Editing a minibinder against the sulfurtransferase TusE

The target was the bacterial sulfurtransferase TusE.

Target sequence: MAQLKVGDFSLDLDEDGFIQQPEKWDKNVALALAETEGVNELSEKHWKLVNYLREYYQKFGVAPMIRKVCKDTNMKLNEIYELFPSGPAKGACKVAGLPKPTGCV

Starting binder sequence: SRRMLMNTLYELHEDVVEVMDEDKLPYYDEILFHLGSYSNREKRRIIRSFRRAVRENRRRKGLPPSPVAEANQ

Structure prediction before any mutation:
Amino acid sequence: MAQLKVGDFSLDLDEDGFIQQPEKWDKNVALALAETEGVNELSEKHWKLVNYLREYYQKFGVAPMIRKVCKDTNMKLNEIYELFPSGPAKGACKVAGLPKPTGCV
Amino acid sequence: SRRMLMNTLYELHEDVVEVMDEDKLPYYDEILFHLGSYSNREKRRIIRSFRRAVRENRRRKGLPPSPVAEANQ
């Protein structure tokens, strides 16, 4: 099991780099995950997307449709991929500490 | 190139949202949500499929052809 090192502690990662202890997620964990995706800083737009995904998942138990993400964050699809080159699933959801989305395996 | 394929898909997304029936949108959203997981060969296949669907639906609705959907490589 791969490990994500966050200061003095570590979290388990699955094969695709998703944390296995989502309850331990915080802003430092998010930054560490972002670094694994080549994202060295989480700008205001990065946080807007990450927070949106977390809030949606907490409320509905599933990831939102990309059309809904774009509408609610006022971002176009290309902007999401610029923020997270791996995309909303393997990029933004991973950094947000959410379960691996099930739609495309 | 990957950048060219991604730019084509970003533009096709706008056409898909504009012309596809509501019951078809979840299929396209799922694909677009996971674009980073597809190879360039798979992206080209997806582009061809999206172009066909957009052309057919625009024709059905009496809309002018989309430049992105009509482009062939």
């Amino acid at each position: 099991m791969a490990q994500l090192k966050v200061g003095d502690f570590s979290l388990d990662l699955d094969e695709d780099g998703f944390i296995q202890q989502p309850e331990k997620w915080d802003k430092n964990v998010a930054l560490a995950l972002a670094e694994t995706e080549g994202v060295n800083e989480l700008s205001e737009k990065h946080w807007k997307l990450v927070n949106y995904l977390r809030e949606y998942y907490q409320k509905f138990g599933v990831a939102p449709m990309i059309r809904k993400v774009c509408k609610d964050t006022n971002m176009k699809l290309n902007e999401i991929y610029e923020l997270f080159p791996s995309g909303p699933a393997k990029g933004a959801c991973k950094v947000a500490g959410l379960p691996k989305p099930t739609g495309c395996v | 190139s990957r950048r060219m394929l991604m730019n084509t898909l970003y533009e096709l997304h706008e056409d898909v949202v504009e012309v596809m029936d509501e019951d078809k949108l979840p299929y396209y959203d799922e694909i677009l949500f996971h674009l980073g997981s597809y190879s360039n060969r798979e992206k080209r296949r997806i582009i061809r499929s999206f172009r066909r669907a957009v052309r057919e639906n625009r024709r059905r609705k009496g809309l002018p052809p989309s430049p992105v959907a009509e482009a062939n490589q």

None of these binders was made or assayed, and every structure and binding effect described here is a prediction.

The first variant carried S37D, in the binder's second helix, where the serine only grazed the target's K90. The edit was predicted to strengthen binding. D37 formed a salt bridge with K90, and the likely benefit came from placing a negative charge beside a lysine that serine had scarcely engaged. This variant became the baseline, the best design so far, on which further edits were made.

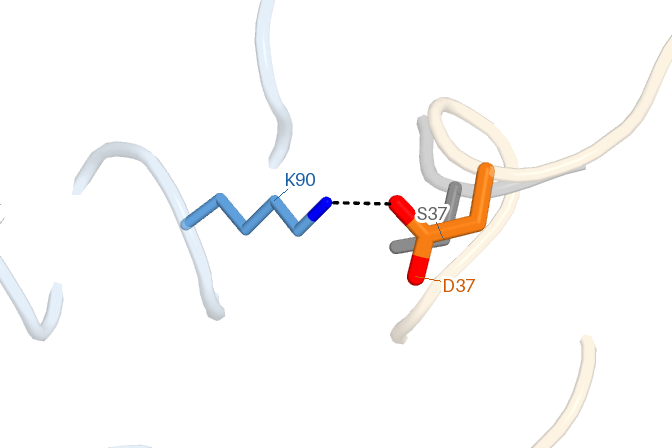
S37D beside the target's K90, with the old side chain in gray, the new one in orange and the target's residues in blue. The close-ups each come from a single predicted structure, whose polar contacts are dashed; the text goes by what most predictions agree on, which may be fewer bonds.

The edit L32D, in the same helix, replaced a leucine that rested against the target's L77 and hydrogen-bonded through its backbone to the target's Y81. The result was a large predicted loss, and the binder could no longer be placed reliably on the target. A carboxylate is costly to strip of water, and a leucine neighbor probably offered nothing in return. The baseline stood.

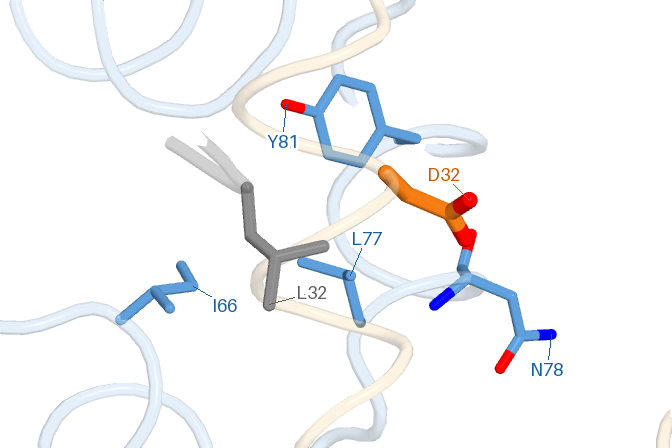
L32D laid onto the earlier design's pose, with the target's I66, L77, N78 and Y81.

In the binder's first helix, Y10 lay across the target's L77, N78 and Y81. The variant Y10V ranked far worse and was dropped. Its binding position was uncertain, but valine is plausibly too short to cover the surface that an aromatic ring spans. It is also less suited to a helix.

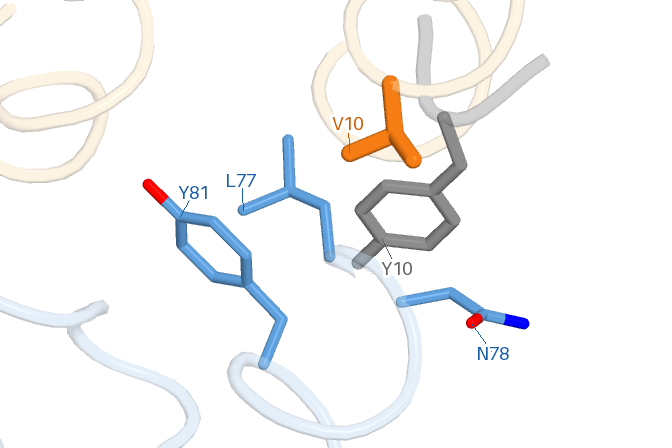
Y10V with the target's L77, N78 and Y81.

L25F changed a second-helix leucine that leaned on the target's R67. It was computed to be strongly unfavorable and was not kept. No dependable model of the complex emerged. Aromatic rings often stack well on arginine, so the difficulty may have been fitting a wide, rigid ring into this particular space.

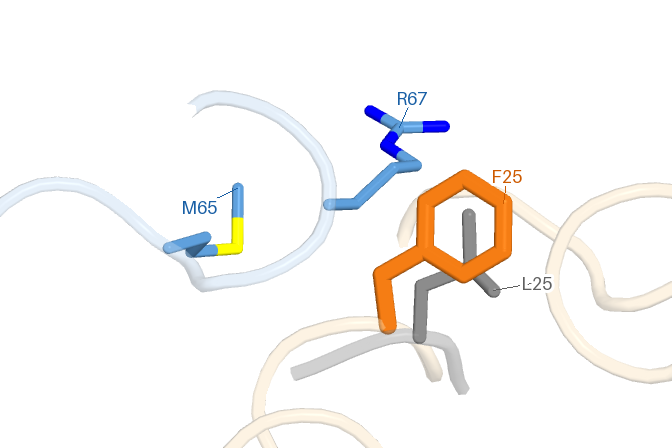
L25F with the target's M65 and R67.

The binder's E30, also in the second helix, brushed the target loop formed by T102, G103 and C104. The edit E30N gave a predicted gain. N30 settled against G103 and C104 and hydrogen-bonded to the C104 backbone. A shorter, neutral amide, able to donate as well as accept hydrogen bonds, probably suited this stretch of exposed backbone. E30N joined S37D in the baseline.

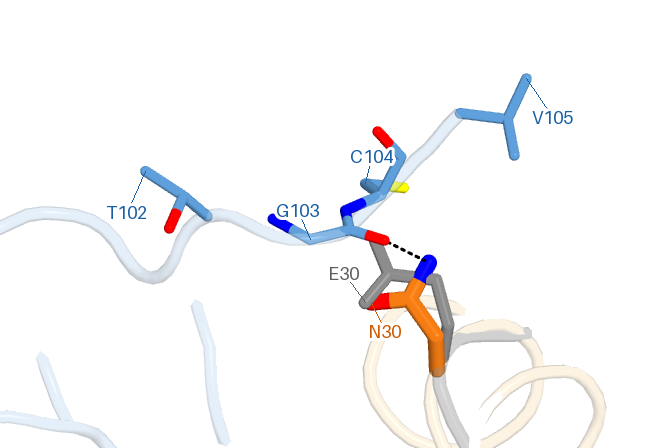
E30N with the target's loop residues T102, G103, C104 and V105.

The next variant combined E14M and L32A. In the binder's first helix E14 made only marginal contact with the target's K76, while L32 had its contacts with the target's L77 and Y81. The pair was predicted to weaken binding and was discarded. M14 found no lasting partner, A32 kept the backbone bond to Y81 but no longer reached L77, and the binder's N30 came away from the target's C104. Lost hydrophobic packing is a reasonable explanation, although the effects of the two edits could not be separated.

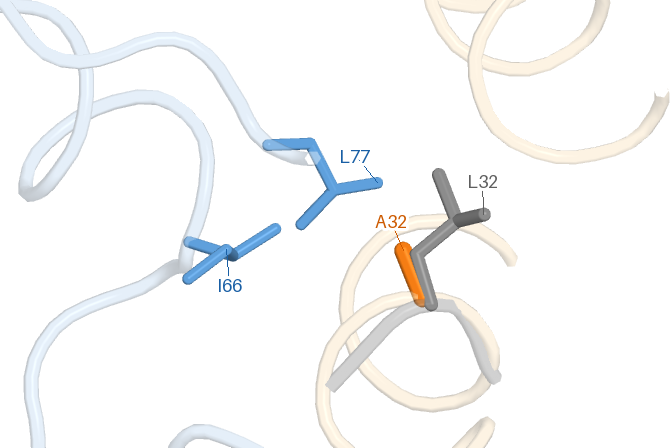
L32A with the target's I66 and L77.

D29L altered a second-helix aspartate that sat against the target's M65 and I66 and hydrogen-bonded to the backbone of I66 and R67. This variant ranked far below the baseline, which was retained. The model gave no trustworthy arrangement of the two proteins. Leucine resembles aspartate in shape but cannot form side-chain hydrogen bonds, so it may have covered polar backbone groups without satisfying them.

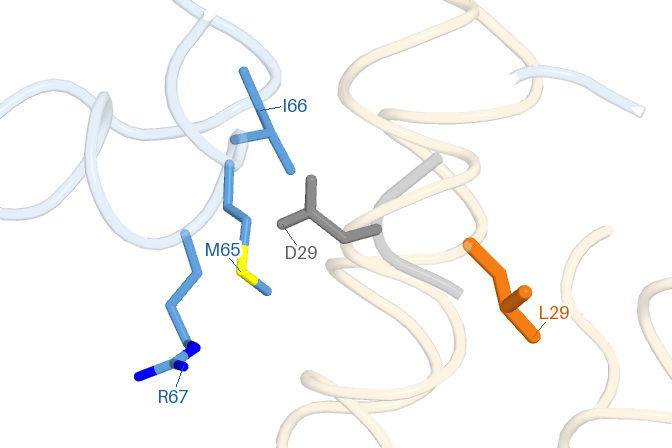
D29L laid onto the earlier design's pose, with the target's M65, I66 and R67.

Near the end of the binder's second helix, L35 engaged the target's Y81 through both packing and a backbone hydrogen bond. L35Q brought a large predicted loss and was set aside. With no reliable complex to inspect, the cause could only be inferred: a polar amide is probably a poor substitute for leucine against a tyrosine ring.

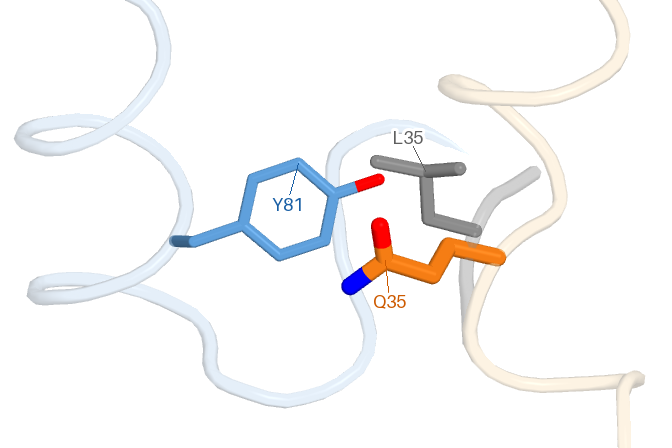
L35Q with the target's Y81.

D29S returned to the aspartate that bonded to the backbone of the target's I66 and R67. Predicted binding was essentially unchanged, and the baseline kept D29. S29 still touched M65 and hydrogen-bonded to I66, though not to R67. The binder's H13 and L32 gained contact with I66, while its N30 lost contact with the target's C104. Set beside D29L, this suggested that a small hydrogen-bonding side chain mattered more here than a negative charge.

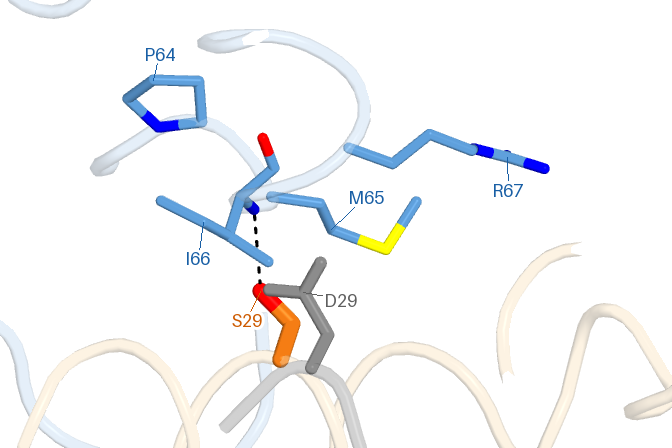
D29S with the target's P64, M65, I66 and R67.

The binder's F33, in the second helix, nestled among the target's I66, P88, A89 and P101, with its backbone bonded to Y81. The edit F33L was computed to be unfavorable and was not carried forward. Leucine preserved these contacts except the one with P101, and the binder's N30 again parted from the target's C104. The site appeared to need the reach of the ring as well as its nonpolar character.

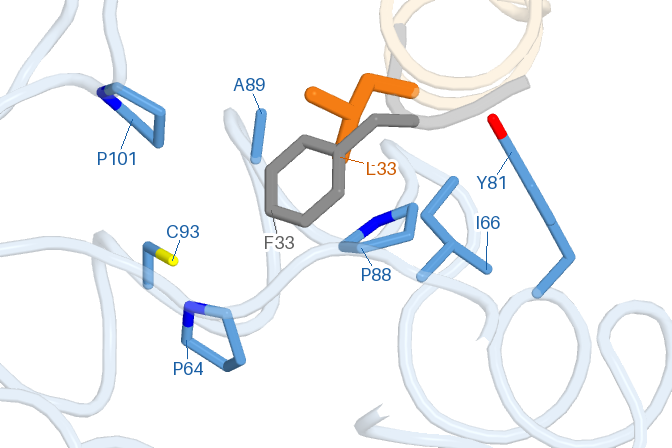
F33L with the target's P64, I66, Y81, P88, A89, C93 and P101.

E22D shortened a glutamate, early in the binder's second helix, that formed a salt bridge with the target's R67. The variant ranked about level with the baseline and did not replace it. D22 hardly reached R67, and the binder's N30 lost its packing and hydrogen bond with the target's C104. Neither the salt bridge nor the C104 contact therefore seemed essential, which also cautioned against crediting the earlier E30N result to one hydrogen bond.

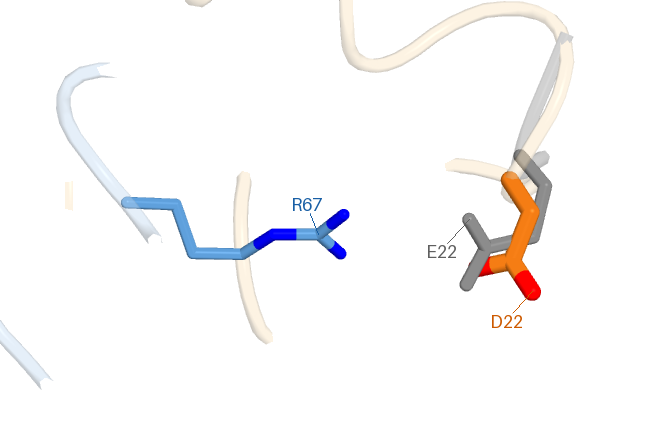
E22D with the target's R67.

L35V put a shorter hydrophobic residue in place of the leucine that lay against the target's Y81. It was predicted to weaken binding sharply, so L35 stayed. V35 made only glancing contact with Y81, the backbone hydrogen bond to that tyrosine shifted to the binder's G36, and the salt bridge between the binder's D37 and the target's K90 disappeared. Nonpolar character alone was apparently insufficient. Valine branches close to the backbone and may have distorted the end of the helix.

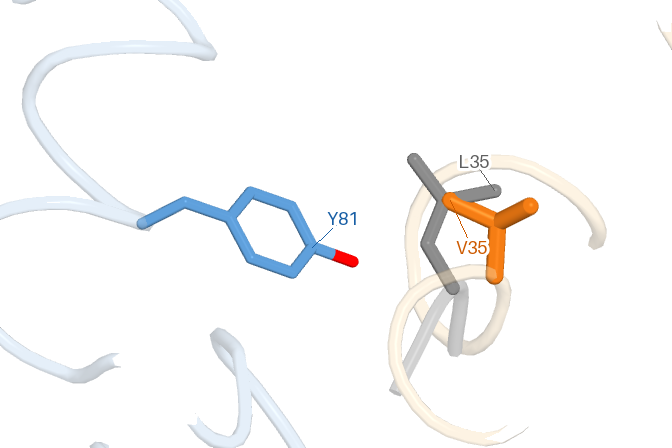
L35V with the target's Y81.

H13F and L32F were then made together, one in each of the binder's first two helices. Both original residues touched the target's L77, and L32 also had its backbone bond to Y81. The combination was computed to be favorable. F13 extended across I66 and R67 as well as L77, while F32 kept the same partners as the leucine. Fuller coverage of this largely nonpolar patch probably helped, but neither edit was examined alone, so the credit belonged to the pair. Both entered the baseline alongside S37D and E30N.

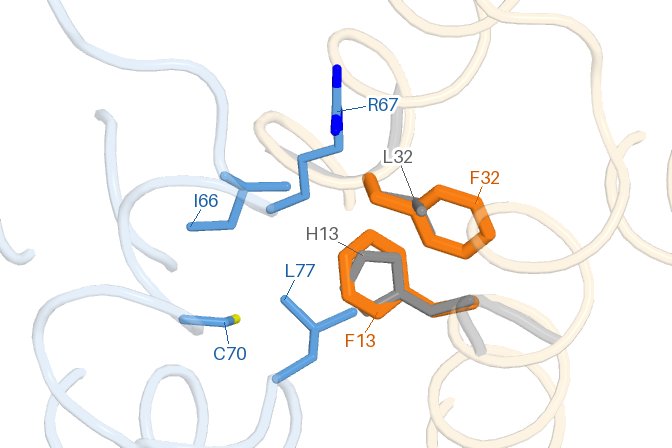
H13F and L32F with the target's I66, R67, C70 and L77.

Y10F removed the hydroxyl from the binder tyrosine that spanned the target's L77, N78 and Y81. The edit was computed to be about neutral, and the baseline retained tyrosine. F10 kept the same contacts. Together with Y10V, this pointed to the ring as the useful part of the residue.

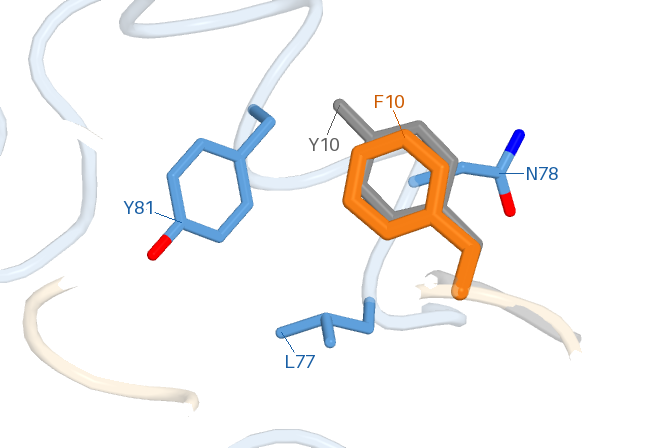
Y10F with the target's L77, N78 and Y81.

Another variant paired H34N with D37A in the binder's second helix. H34 rested on the target's P101, and D37 made the salt bridge with K90. The outcome was a predicted loss, and neither edit was kept. N34 contacted the target's C104 instead of P101, A37 had no persistent contact, and the binder's P26 moved against the target's M65. Removal of the salt bridge was a plausible cause, consistent with S37D, but H34N may also have contributed.

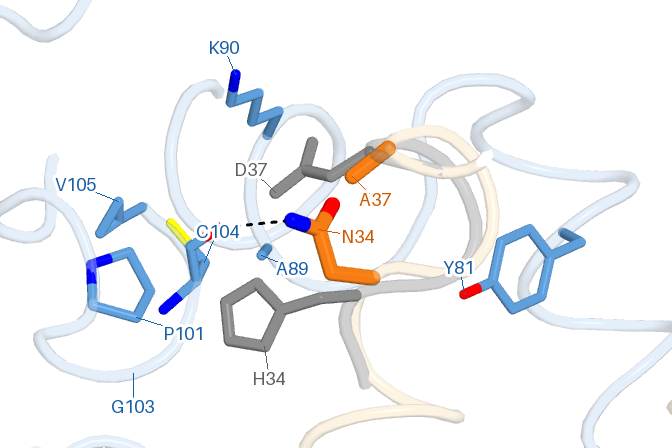
H34N and D37A with the target's Y81, A89, K90, P101, G103, C104 and V105.

D29Y placed an aromatic residue where the binder's aspartate met the target's M65 and the backbone of I66 and R67. It ranked worse and was discarded. Y29 lay against M65, I66 and R67 but made no hydrogen bonds to their backbone. The binder's P26 gained contact with M65, while its E22 and L25 both lost hold of R67. The added packing probably could not make up for the missing bonds and the disturbance around the arginine. Among the replacements at this position, only the small, polar serine had been tolerated.

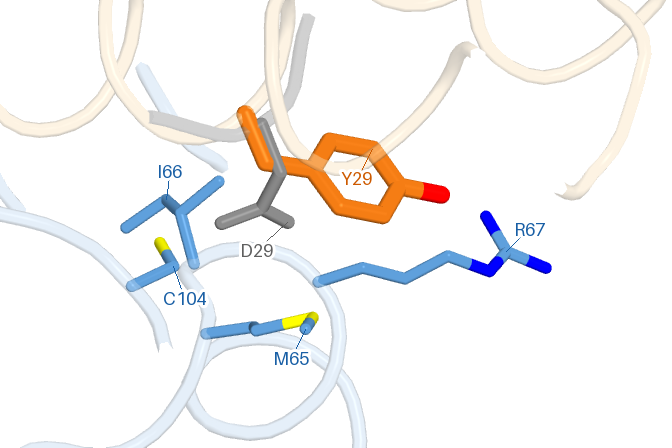
D29Y with the target's M65, I66, R67 and C104.

F32V and L35F were introduced as a pair. The binder's F32 contacted the target's L77, its L35 contacted Y81, and both bonded to Y81 through their backbones. This variant was predicted to weaken binding, leaving the baseline in place. V32 touched I66 and L77 and kept its backbone bond, but F35 scarcely met Y81. The binder's G36 bonded to Y81 while F33 and L35 ceased to, and the salt bridges from E22 and D37 were lost. New contacts from the binder's P26 and H34 to the target's M65 and G103, respectively, did not appear to compensate. The shift around Y81 resembled that in L35V, hinting that leucine's shape mattered, though F32V could have shared the responsibility.

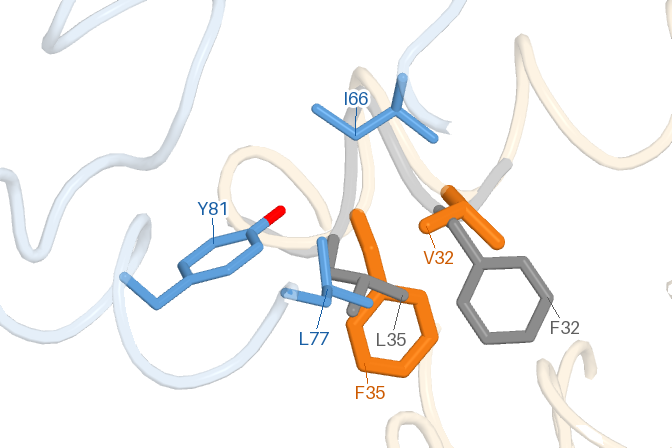
F32V and L35F with the target's I66, L77 and Y81.

E22D was made again, now on the baseline containing F13 and F32, where the binder's glutamate still paired with the target's R67. It made no appreciable difference to predicted binding and was not adopted. D22 had no stable contact with the target, which supported the view that this salt bridge contributed little.

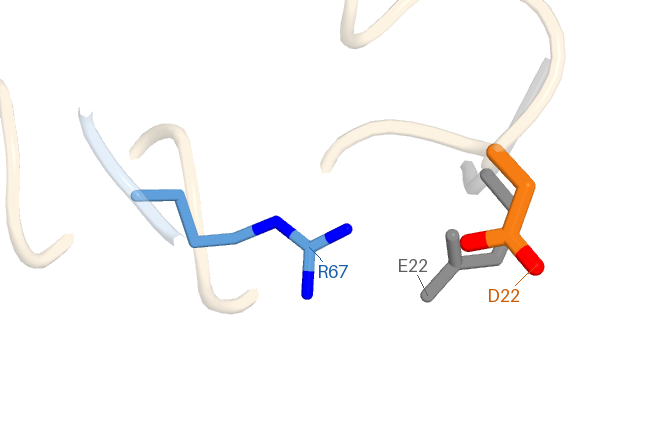
E22D with the target's R67.

P26Q replaced a proline in the binder's second helix that only skimmed the target's M65. The variant ranked much the same as the baseline, which kept its proline. Q26 was equally loose against M65, suggesting that this position lay at the margin of the interface.

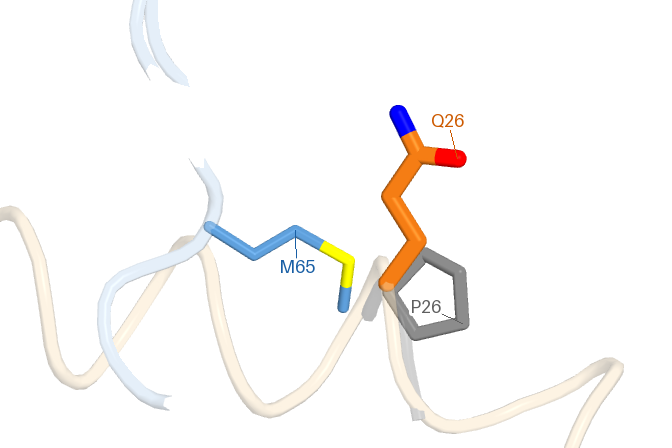
P26Q with the target's M65.

The best design overall carried H13F, E30N, L32F and S37D. It ranked far better than the starting binder, and its interface was predicted with confidence. In its model, N30 still lay against the target's G103 and C104, although the hydrogen bond to C104 was absent.

Final binder sequence: SRRMLMNTLYELFEDVVEVMDEDKLPYYDNIFFHLGDYSNREKRRIIRSFRRAVRENRRRKGLPPSPVAEANQ

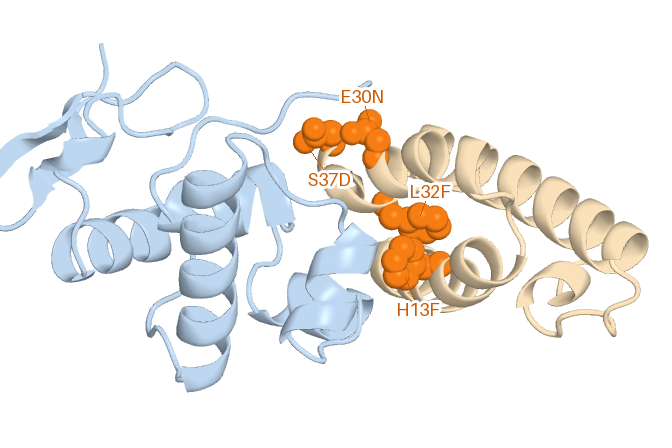
The whole final complex, with the target in pale blue, the binder in pale orange and the side chains that differ from the start as orange spheres.

The predictions favored a binder that covered the target's I66, L77 and Y81 with well-fitted hydrophobic side chains. Binder position 10 called for an aromatic ring, either tyrosine or phenylalanine, and position 33 for a phenylalanine reaching from the target's I66 to P101. Phenylalanines at binder positions 13 and 32 were favored as a pair. Leucine was the preferred residue at position 25, against the target's R67, and at position 35, against its Y81.

Around this core, the predictions favored short polar side chains on the binder: aspartate or serine at position 29 for the target's backbone at I66, asparagine at 30 beside its G103 and C104, and aspartate at 37 opposite its K90. Binder positions 22 and 26 tolerated the substitutions tried. The changes to avoid, by these predictions, were a charge at position 32, smaller side chains at 10 or 33, a ring at 25, glutamine or valine at 35, and leucine or tyrosine at 29.